# Side-chain changes in a minibinder against GrpE

The starting design is an 86-residue helical minibinder that lays its second helix across the strands of its target, GrpE from Flavobacteriaceae. The first helix, the loop after it and the fourth helix add contacts around the edges. Structures and outcomes here are all computed, so read every binding effect as a prediction.

Target, possibly one domain of the protein: MKEILNQLYEIEQKSIKNEITLFDRNLKRLFHEIEEQGFFIKNPIGEKFSELRTDIDATLMKDLGPKSKITKVLKPIIYKKEGTEVIIIQRGVAIVE

Starting binder: SRRRRRERLLREAIREYRRLRRAVRRGEISAPSGQGPLLVYLRFLHREAGSDFKEILRRLLRVVRREEGEAAVREIRRALRELLAQ

Folding the sequences together gives this model.
Amino acid sequence: MKEILNQLYEIEQKSIKNEITLFDRNLKRLFHEIEEQGFFIKNPIGEKFSELRTDIDATLMKDLGPKSKITKVLKPIIYKKEGTEVIIIQRGVAIVE
Amino acid sequence: SRRRRRERLLREAIREYRRLRRAVRRGEISAPSGQGPLLVYLRFLHREAGSDFKEILRRLLRVVRREEGEAAVREIRRALRELLAQ
């Protein structure tokens, strides 16, 4: 399941990067359907980073400081609602600067 | 009944909030990372609760204010507004 969600995320990101709008309705429906099944995909680009975060697996390009931010996301954070709980089933993979 | 369902959804939301807060206190997730699952939970709750969501959220945030303070409430409201917008 995670591999399917990662591919969906990748298609969306490539569409955004290349300004491709042809598949916008299909992508919107796909994301809706995965949410109906209890999954949520988060792109943490631009968020602050610290060593205290447990939801990101980071490569540090500089020493950490108060302005350290996620500048590139290789894999998104994936959440799943299981019953009454939301858990992280995939940590994001990111570059921090 | 709708009333019973609303109270169940509120009980479940409080339970999830407290579970996540305990996980943060145990070091199982960091305080910054603890917001993520709660916000995602509230996004799912927004879809499930329909017109009851505002009342459930208001009552949940009273618990958050009592247990963590006003700053926590303001942060949740700000982040949730962004998450629920497209």

On binder helix 2, P37, V40, Y41 and F44 cover a surface that includes target F40, Y79 and V86, while R43 and R47 face an acidic target helix. Binder E12, E16 and R19 meet target T84 through V86, and binder S30 and S33 meet the target loop from L52 to D55. Each design is built on the current lead and compared with it, beginning with this one.

## G36D

If G36D is made, the binder is predicted to bind much worse. Binder G36 only grazes target Y79, and the aspartate finds no lasting partner. The binder moves, losing contacts with target L52, D55 and H32. Glycine probably allows a close approach that a larger, charged residue cannot.

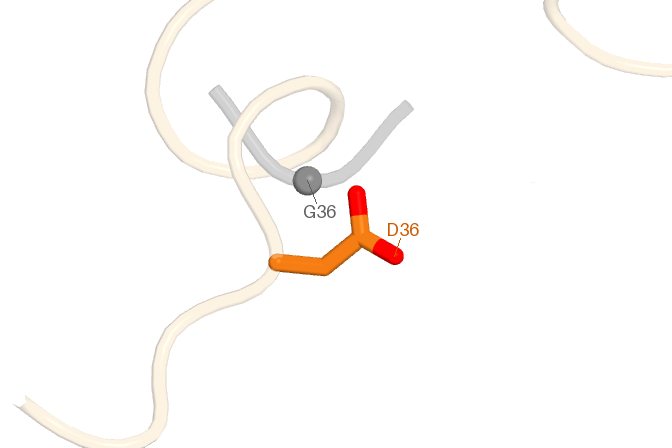
G36D, with the old binder laid onto the new pose, the old residue in gray and the new in orange; target residues, blue in these close-ups, are too distant to appear here. Each close-up shows one of several predicted models, with close polar atoms joined by dashes; the discussion ignores those that don't recur across predictions.

## R47N

Scoring R47N suggests far poorer binding. Binder R47 forms salt bridges with target E35 and E36 and a hydrogen bond with H32, whereas the short, neutral asparagine just brushes E36. The binder repositions, gaining backbone hydrogen bonds to target R53 and T54 but losing contacts with L52 and D55. The acidic helix seems to need arginine's reach and charge.

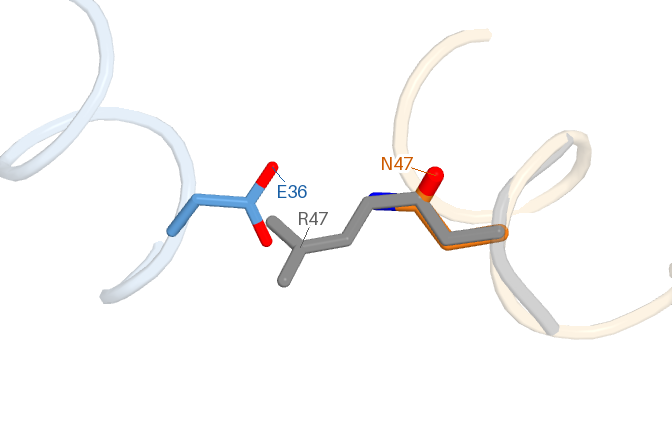
R47N near target E36, with the old binder laid onto the new pose.

## E12R and I29K

I'd call E12R with I29K a heavy loser for predicted binding. Binder E12 rests against target T84, and I29 lightly touches T54. With both replaced, no reliable bound arrangement emerges. Adding positive charge to an arginine-rich binder may be unhelpful, but the two changes cannot be separated.

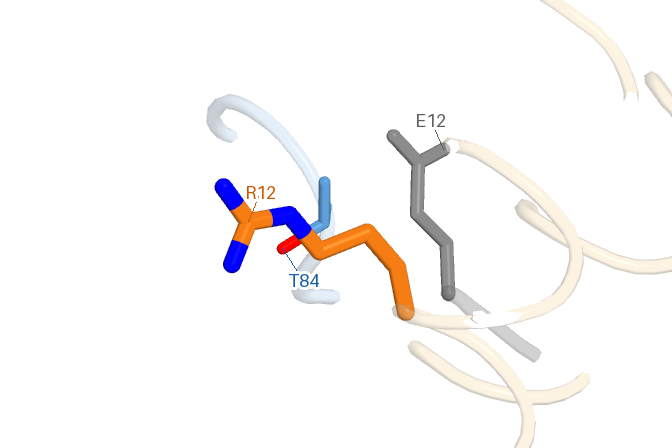
E12R beside target T84, overlaid on the earlier design's pose.

## E12P

If E12P is made, binding is expected to be much weaker. The model can no longer place the binder reliably. Beyond giving up glutamate's contact with target T84, proline removes a backbone hydrogen-bond donor within binder helix 1 and could distort it.

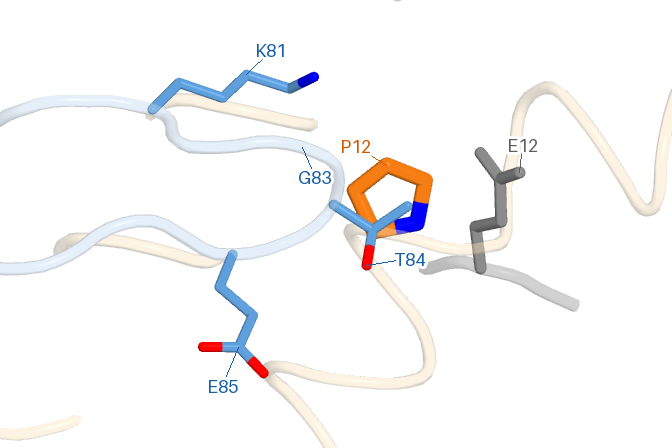
E12P near target K81, G83, T84 and E85, overlaid on the earlier design's pose.

## E12L and F44H

Scoring E12L with F44H points to much poorer binding. The docking becomes uncertain. Binder F44 normally touches target E35, G38, F39, F40 and K81, and a smaller, more polar histidine probably fills that site poorly. However, every replacement tried for binder E12 comes with a large predicted loss, so leucine may contribute too.

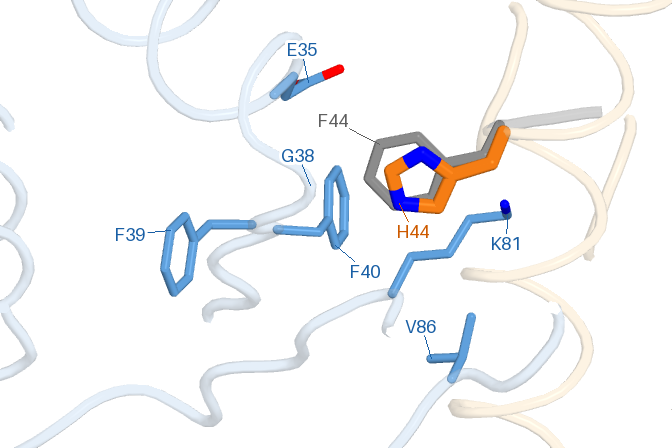
F44H among target E35, G38, F39, F40, K81 and V86, overlaid on the earlier design's pose.

## E16I

I'd call E16I a major loser for modelled binding. Binder E16, in helix 1, lies against target E85 and hydrogen-bonds to the backbone of V86. Isoleucine's side chain cannot make that bond, which may be why no convincing complex appears.

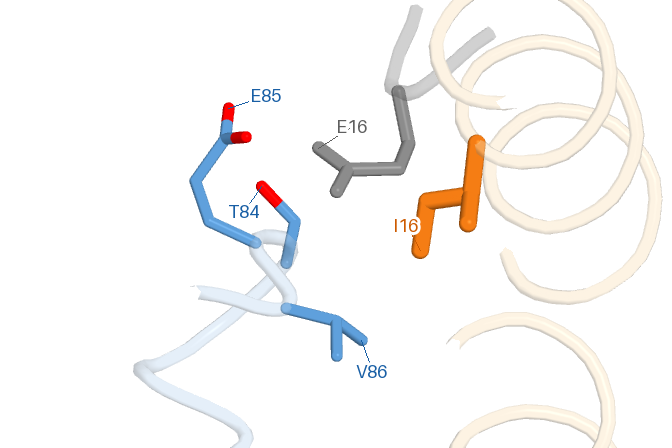
E16I beside target T84, E85 and V86.

## L83Y

If L83Y is made, the binder is predicted to bind better. Leucine at this helix 4 position touches only target F40, while tyrosine keeps that contact and also reaches K42. The longer aromatic side chain plausibly covers more of the strand surface. This becomes the current lead.

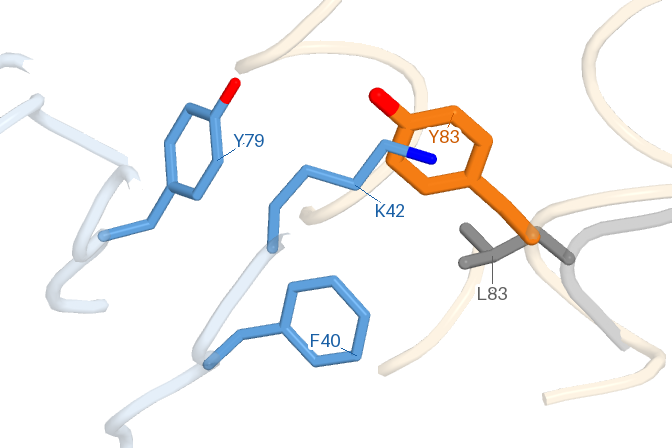
L83Y near target F40, K42 and Y79.

## Y41F

Scoring Y41F suggests a steep drop in binding. Binder Y41 contacts target K81, T84 and V86, and removing just its hydroxyl leaves the model unsure where the binder sits. No hydrogen bond from that hydroxyl to the target is evident, so the contacts do not explain the size of the effect.

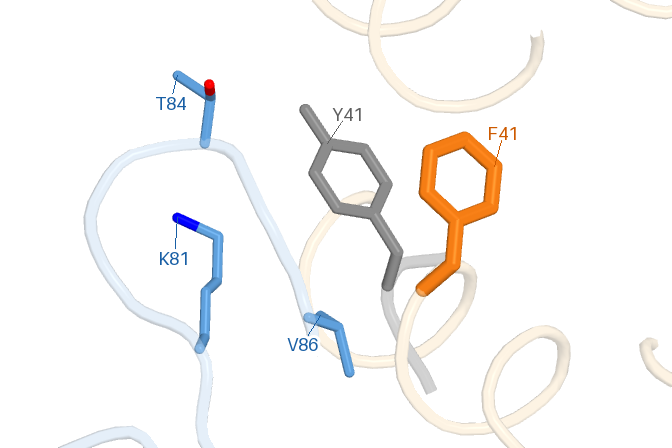
Y41F near target K81, T84 and V86, overlaid on the earlier design's pose.

## R19M and R43Y

I'd call R19M with R43Y a big loser for predicted binding. Binder R19 pairs with target E85 and hydrogen-bonds to the V86 backbone, while binder R43 pairs with target E35 and leans on F40. The replacements yield no dependable complex. Removing two salt bridges is a likely cause, though the share of each is unknown.

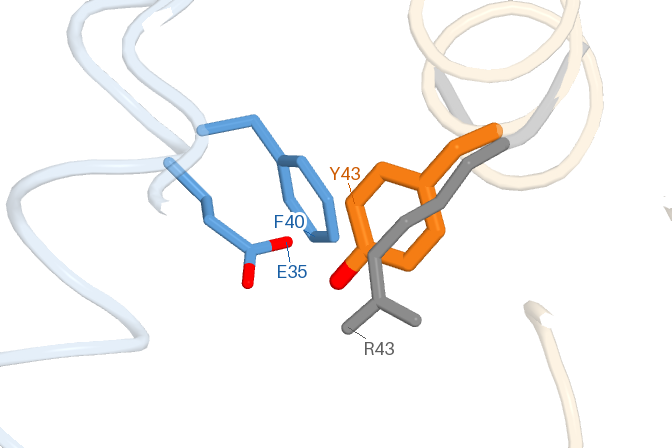
R43Y beside target E35 and F40, overlaid on the earlier design's pose.

## R19Q and F44N

If R19Q and F44N are made, the binder is expected to bind far worse. Its placement is again unresolved. Glutamine can donate hydrogen bonds but cannot replace the salt bridge to target E85, and asparagine lacks the broad ring that binder F44 sets against target G38, F39 and F40. Either loss could be responsible.

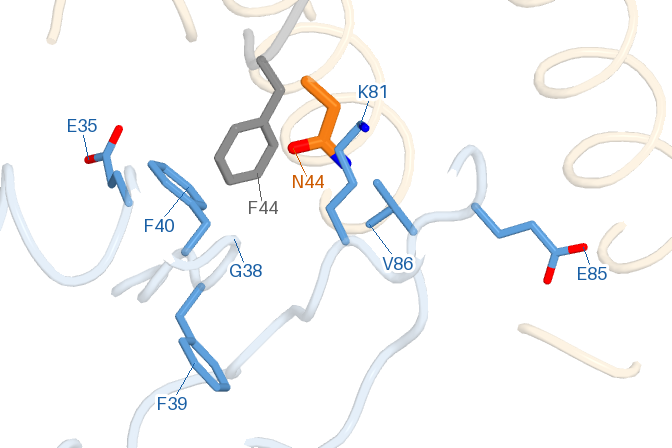
F44N with target E35, G38, F39, F40, K81, E85 and V86, overlaid on the earlier design's pose.

## L20Y and S33N

Scoring L20Y with S33N indicates much weaker binding. Binder L20 only skims target V86, while S33 hydrogen-bonds to T54 and D55. Neither replacement keeps a stable contact, and binder E16 loses its bond to the target V86 backbone, although binder E28 gains one to T54. Both new side chains are larger, so crowding at either site is possible.

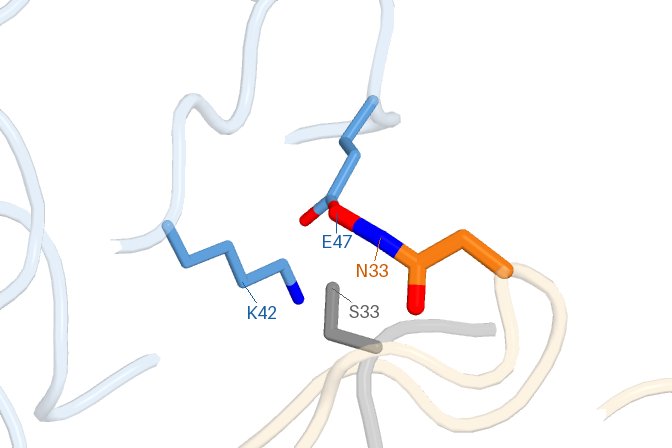
S33N with target K42 and E47, the old binder laid onto the new pose.

## V40F and Y83F

I'd call V40F with Y83F a severe loser for computed binding. Binder V40 nestles among target F40, Y79 and V86. Phenylalanine there gives up Y79 and reaches G38 and F39, the binder is displaced, and its contacts with the target loop rearrange. Binder F83 holds neither of tyrosine's partners, target F40 and K42. I suspect excess bulk at binder position 40, but neither change is tested alone.

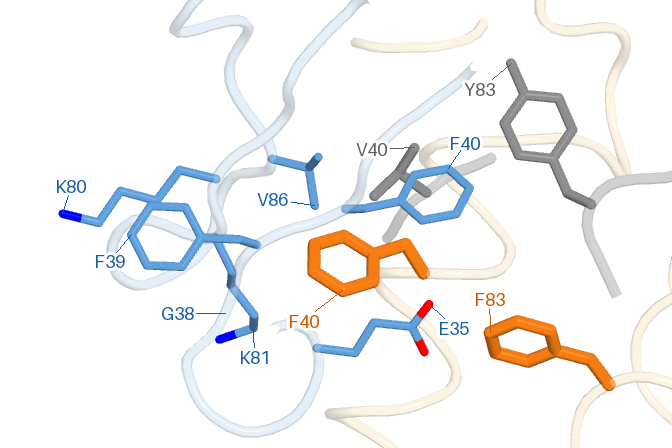
V40F and Y83F with target E35, G38, F39, F40, K80, K81 and V86.

## V40S and R43H

If V40S and R43H are made, predicted binding falls sharply. No trustworthy docking remains. Serine puts a small polar group where binder V40 meets hydrophobic target F40, Y79 and V86. Histidine is shorter than arginine and mostly neutral, making it an unlikely salt-bridge partner for target E35. Both could matter.

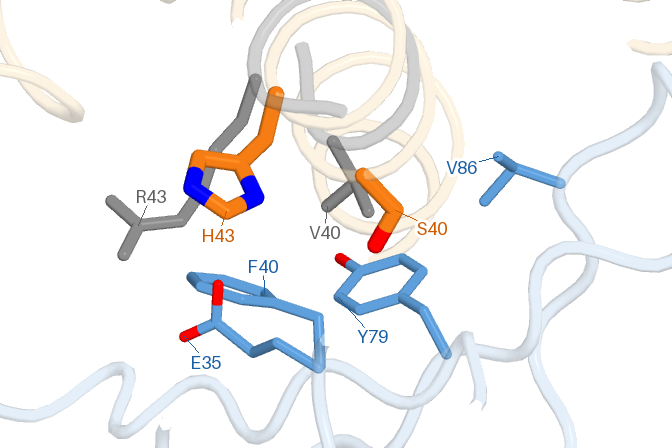
V40S and R43H near target E35, F40, Y79 and V86, overlaid on the earlier design's pose.

## E16M

Scoring E16M suggests far weaker binding. As with isoleucine, the model cannot settle on a complex. Methionine is flexible and suits helices, so isoleucine's branching is unlikely to be the whole explanation. Both lack the polar end with which binder E16 bonds to the backbone of target V86.

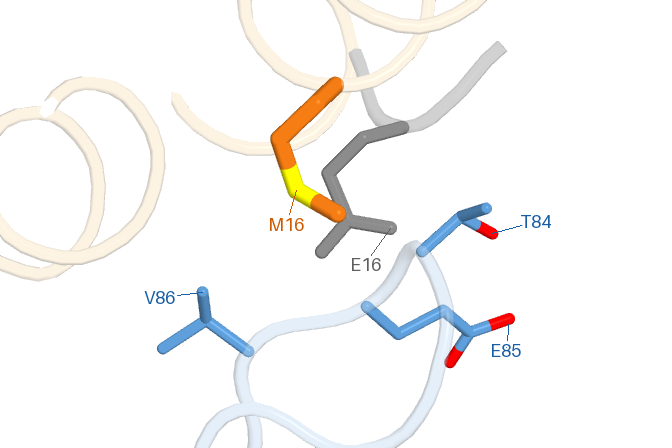
E16M beside target T84, E85 and V86.

## S33A and P37I

I'd call S33A with P37I a winner for predicted binding. Binder A33 still touches target D55 but gives up serine's hydrogen bonds. Binder I37 meets the same target residues as proline: Y79, V86 and I88. Isoleucine may fill that hydrophobic patch better, and both replacements could steady helix 2, so the credit stays with the pair.

Elsewhere, binder S30 trades its hydrogen bond to target L52 for contacts with R53 and T54, and binder E16 sits near the similarly charged target E85. Binder Y41 lets go of target K81 and T84, keeping only V86. This design is now the current lead.

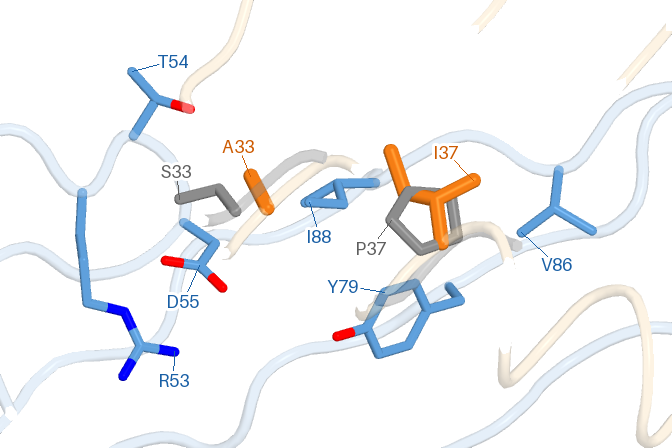
S33A and P37I with target R53, T54, D55, Y79, V86 and I88.

## S30D and Y41A

If S30D and Y41A are made, the binder is expected to bind about equally well. Binder D30 still hydrogen-bonds to target T54 and touches R53, adding L52 but bringing a negative charge near D55. Binder A41 retains the contact with target V86, and binder R47 fits more closely against E35 and E36.

Losing the ring may be tolerable because Y41 has already left two of its partners, though the changes could also offset each other. Neither is carried forward from this design.

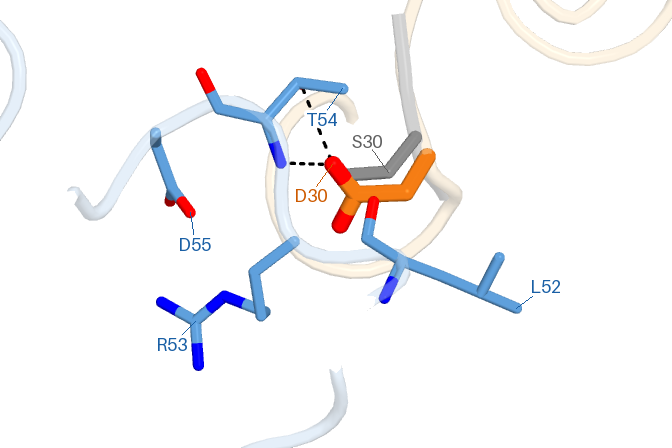
S30D beside target L52, R53, T54 and D55.

## V40L and Q86E

Scoring V40L with Q86E points to a large loss of binding. The binder has no reliable placement. Its terminal Q86 makes no persistent target contact, so suspicion falls on position 40, among target F40, Y79 and V86. Leucine is hydrophobic but longer and differently branched than valine, and may not fit. An effect of the added charge cannot be excluded.

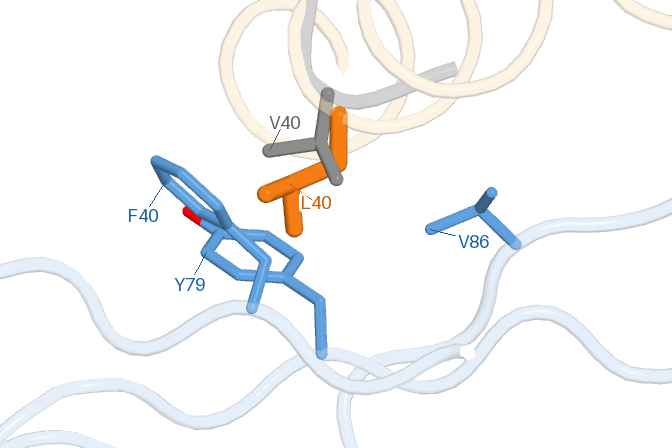
V40L near target F40, Y79 and V86, overlaid on the earlier design's pose.

## S30D and P32T

I'd call S30D with P32T a winner for modelled binding. Binder D30 keeps the hydrogen bonds to target T54 and touches L52 and R53, despite the nearby negative D55. Binder T32 rests against target R53, as proline does. Binder E16 no longer crowds the charge of target E85, while a salt bridge from binder E48 to target K81 disappears.

Aspartate may suit the neighborhood of the positive R53, and threonine may relax the start of helix 2. Since S30D has a different partner in each of its designs, the gain cannot be assigned to one change. Both enter the current lead.

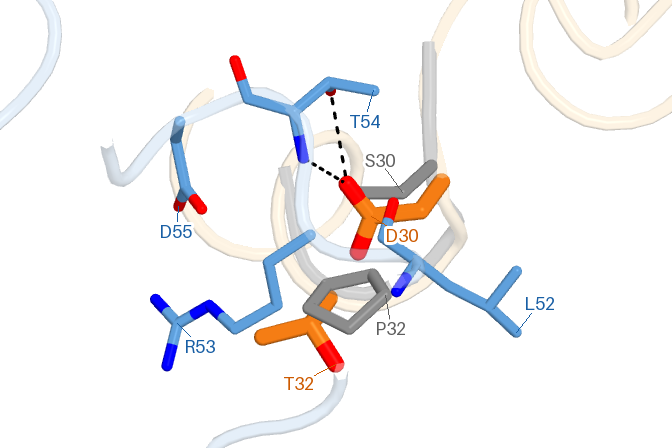
S30D and P32T with target L52, R53, T54 and D55.

## Y83L

Restoring leucine with Y83L leaves predicted binding about the same. Binder Y83 now hydrogen-bonds to target K42 as well as touching it and F40, whereas leucine keeps only F40. Tyrosine's earlier advantage may matter less after the other changes, though the contacts do not show why. The current lead keeps Y83.

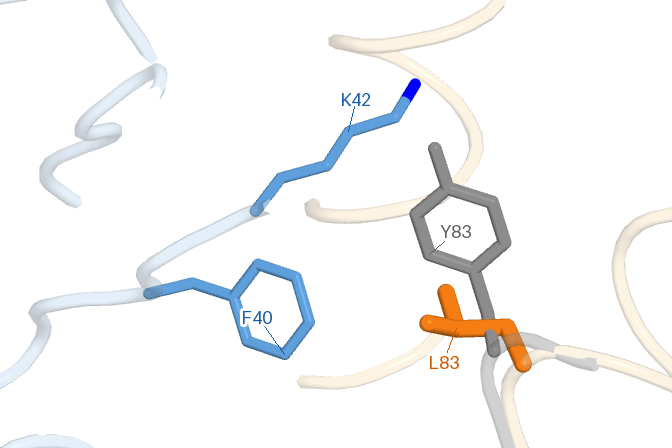
Y83L beside target F40 and K42.

## The final design and what the target wants

The best design overall carries S30D, P32T, S33A, P37I and L83Y. It is predicted to bind far better than the start, with a confidently modelled interface.

Final binder: SRRRRRERLLREAIREYRRLRRAVRRGEIDATAGQGILLVYLRFLHREAGSDFKEILRRLLRVVRREEGEAAVREIRRALREYLAQ

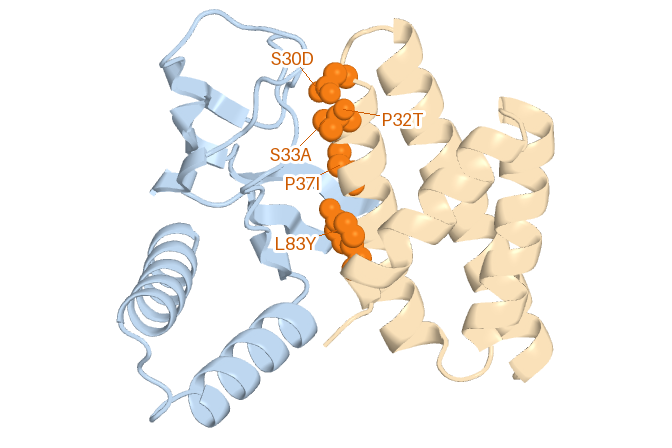
The final complex, with the target pale blue, the binder pale orange and side chains that differ from the start as orange spheres.

The predictions favor a closely fitted hydrophobic center on binder helix 2: I37 against target Y79, V86 and I88, a compact V40 beside it, and an aromatic F44 over target G38 through F40. Larger and more polar replacements at binder position 40 all fare poorly, as do polar ones at 44, though always alongside a second change.

Around that center, they favor long, positive side chains at binder 19, 43 and 47, facing target E85, E35 and E36, with the most direct evidence for R47. Binder E16 is best kept for its bond to the target V86 backbone, and E12 beside target T84. At the target loop from L52 to D55, the preferred binder combination is D30, T32 and a small A33.

Binder positions 41 and 83 depend on context. Tyrosine is a sound choice at both, although later designs tolerate A41 (with S30D) or L83. The predictions argue against aspartate in place of binder G36, proline at 12, hydrophobic replacements at 16, and removing the arginines that meet the target's glutamates.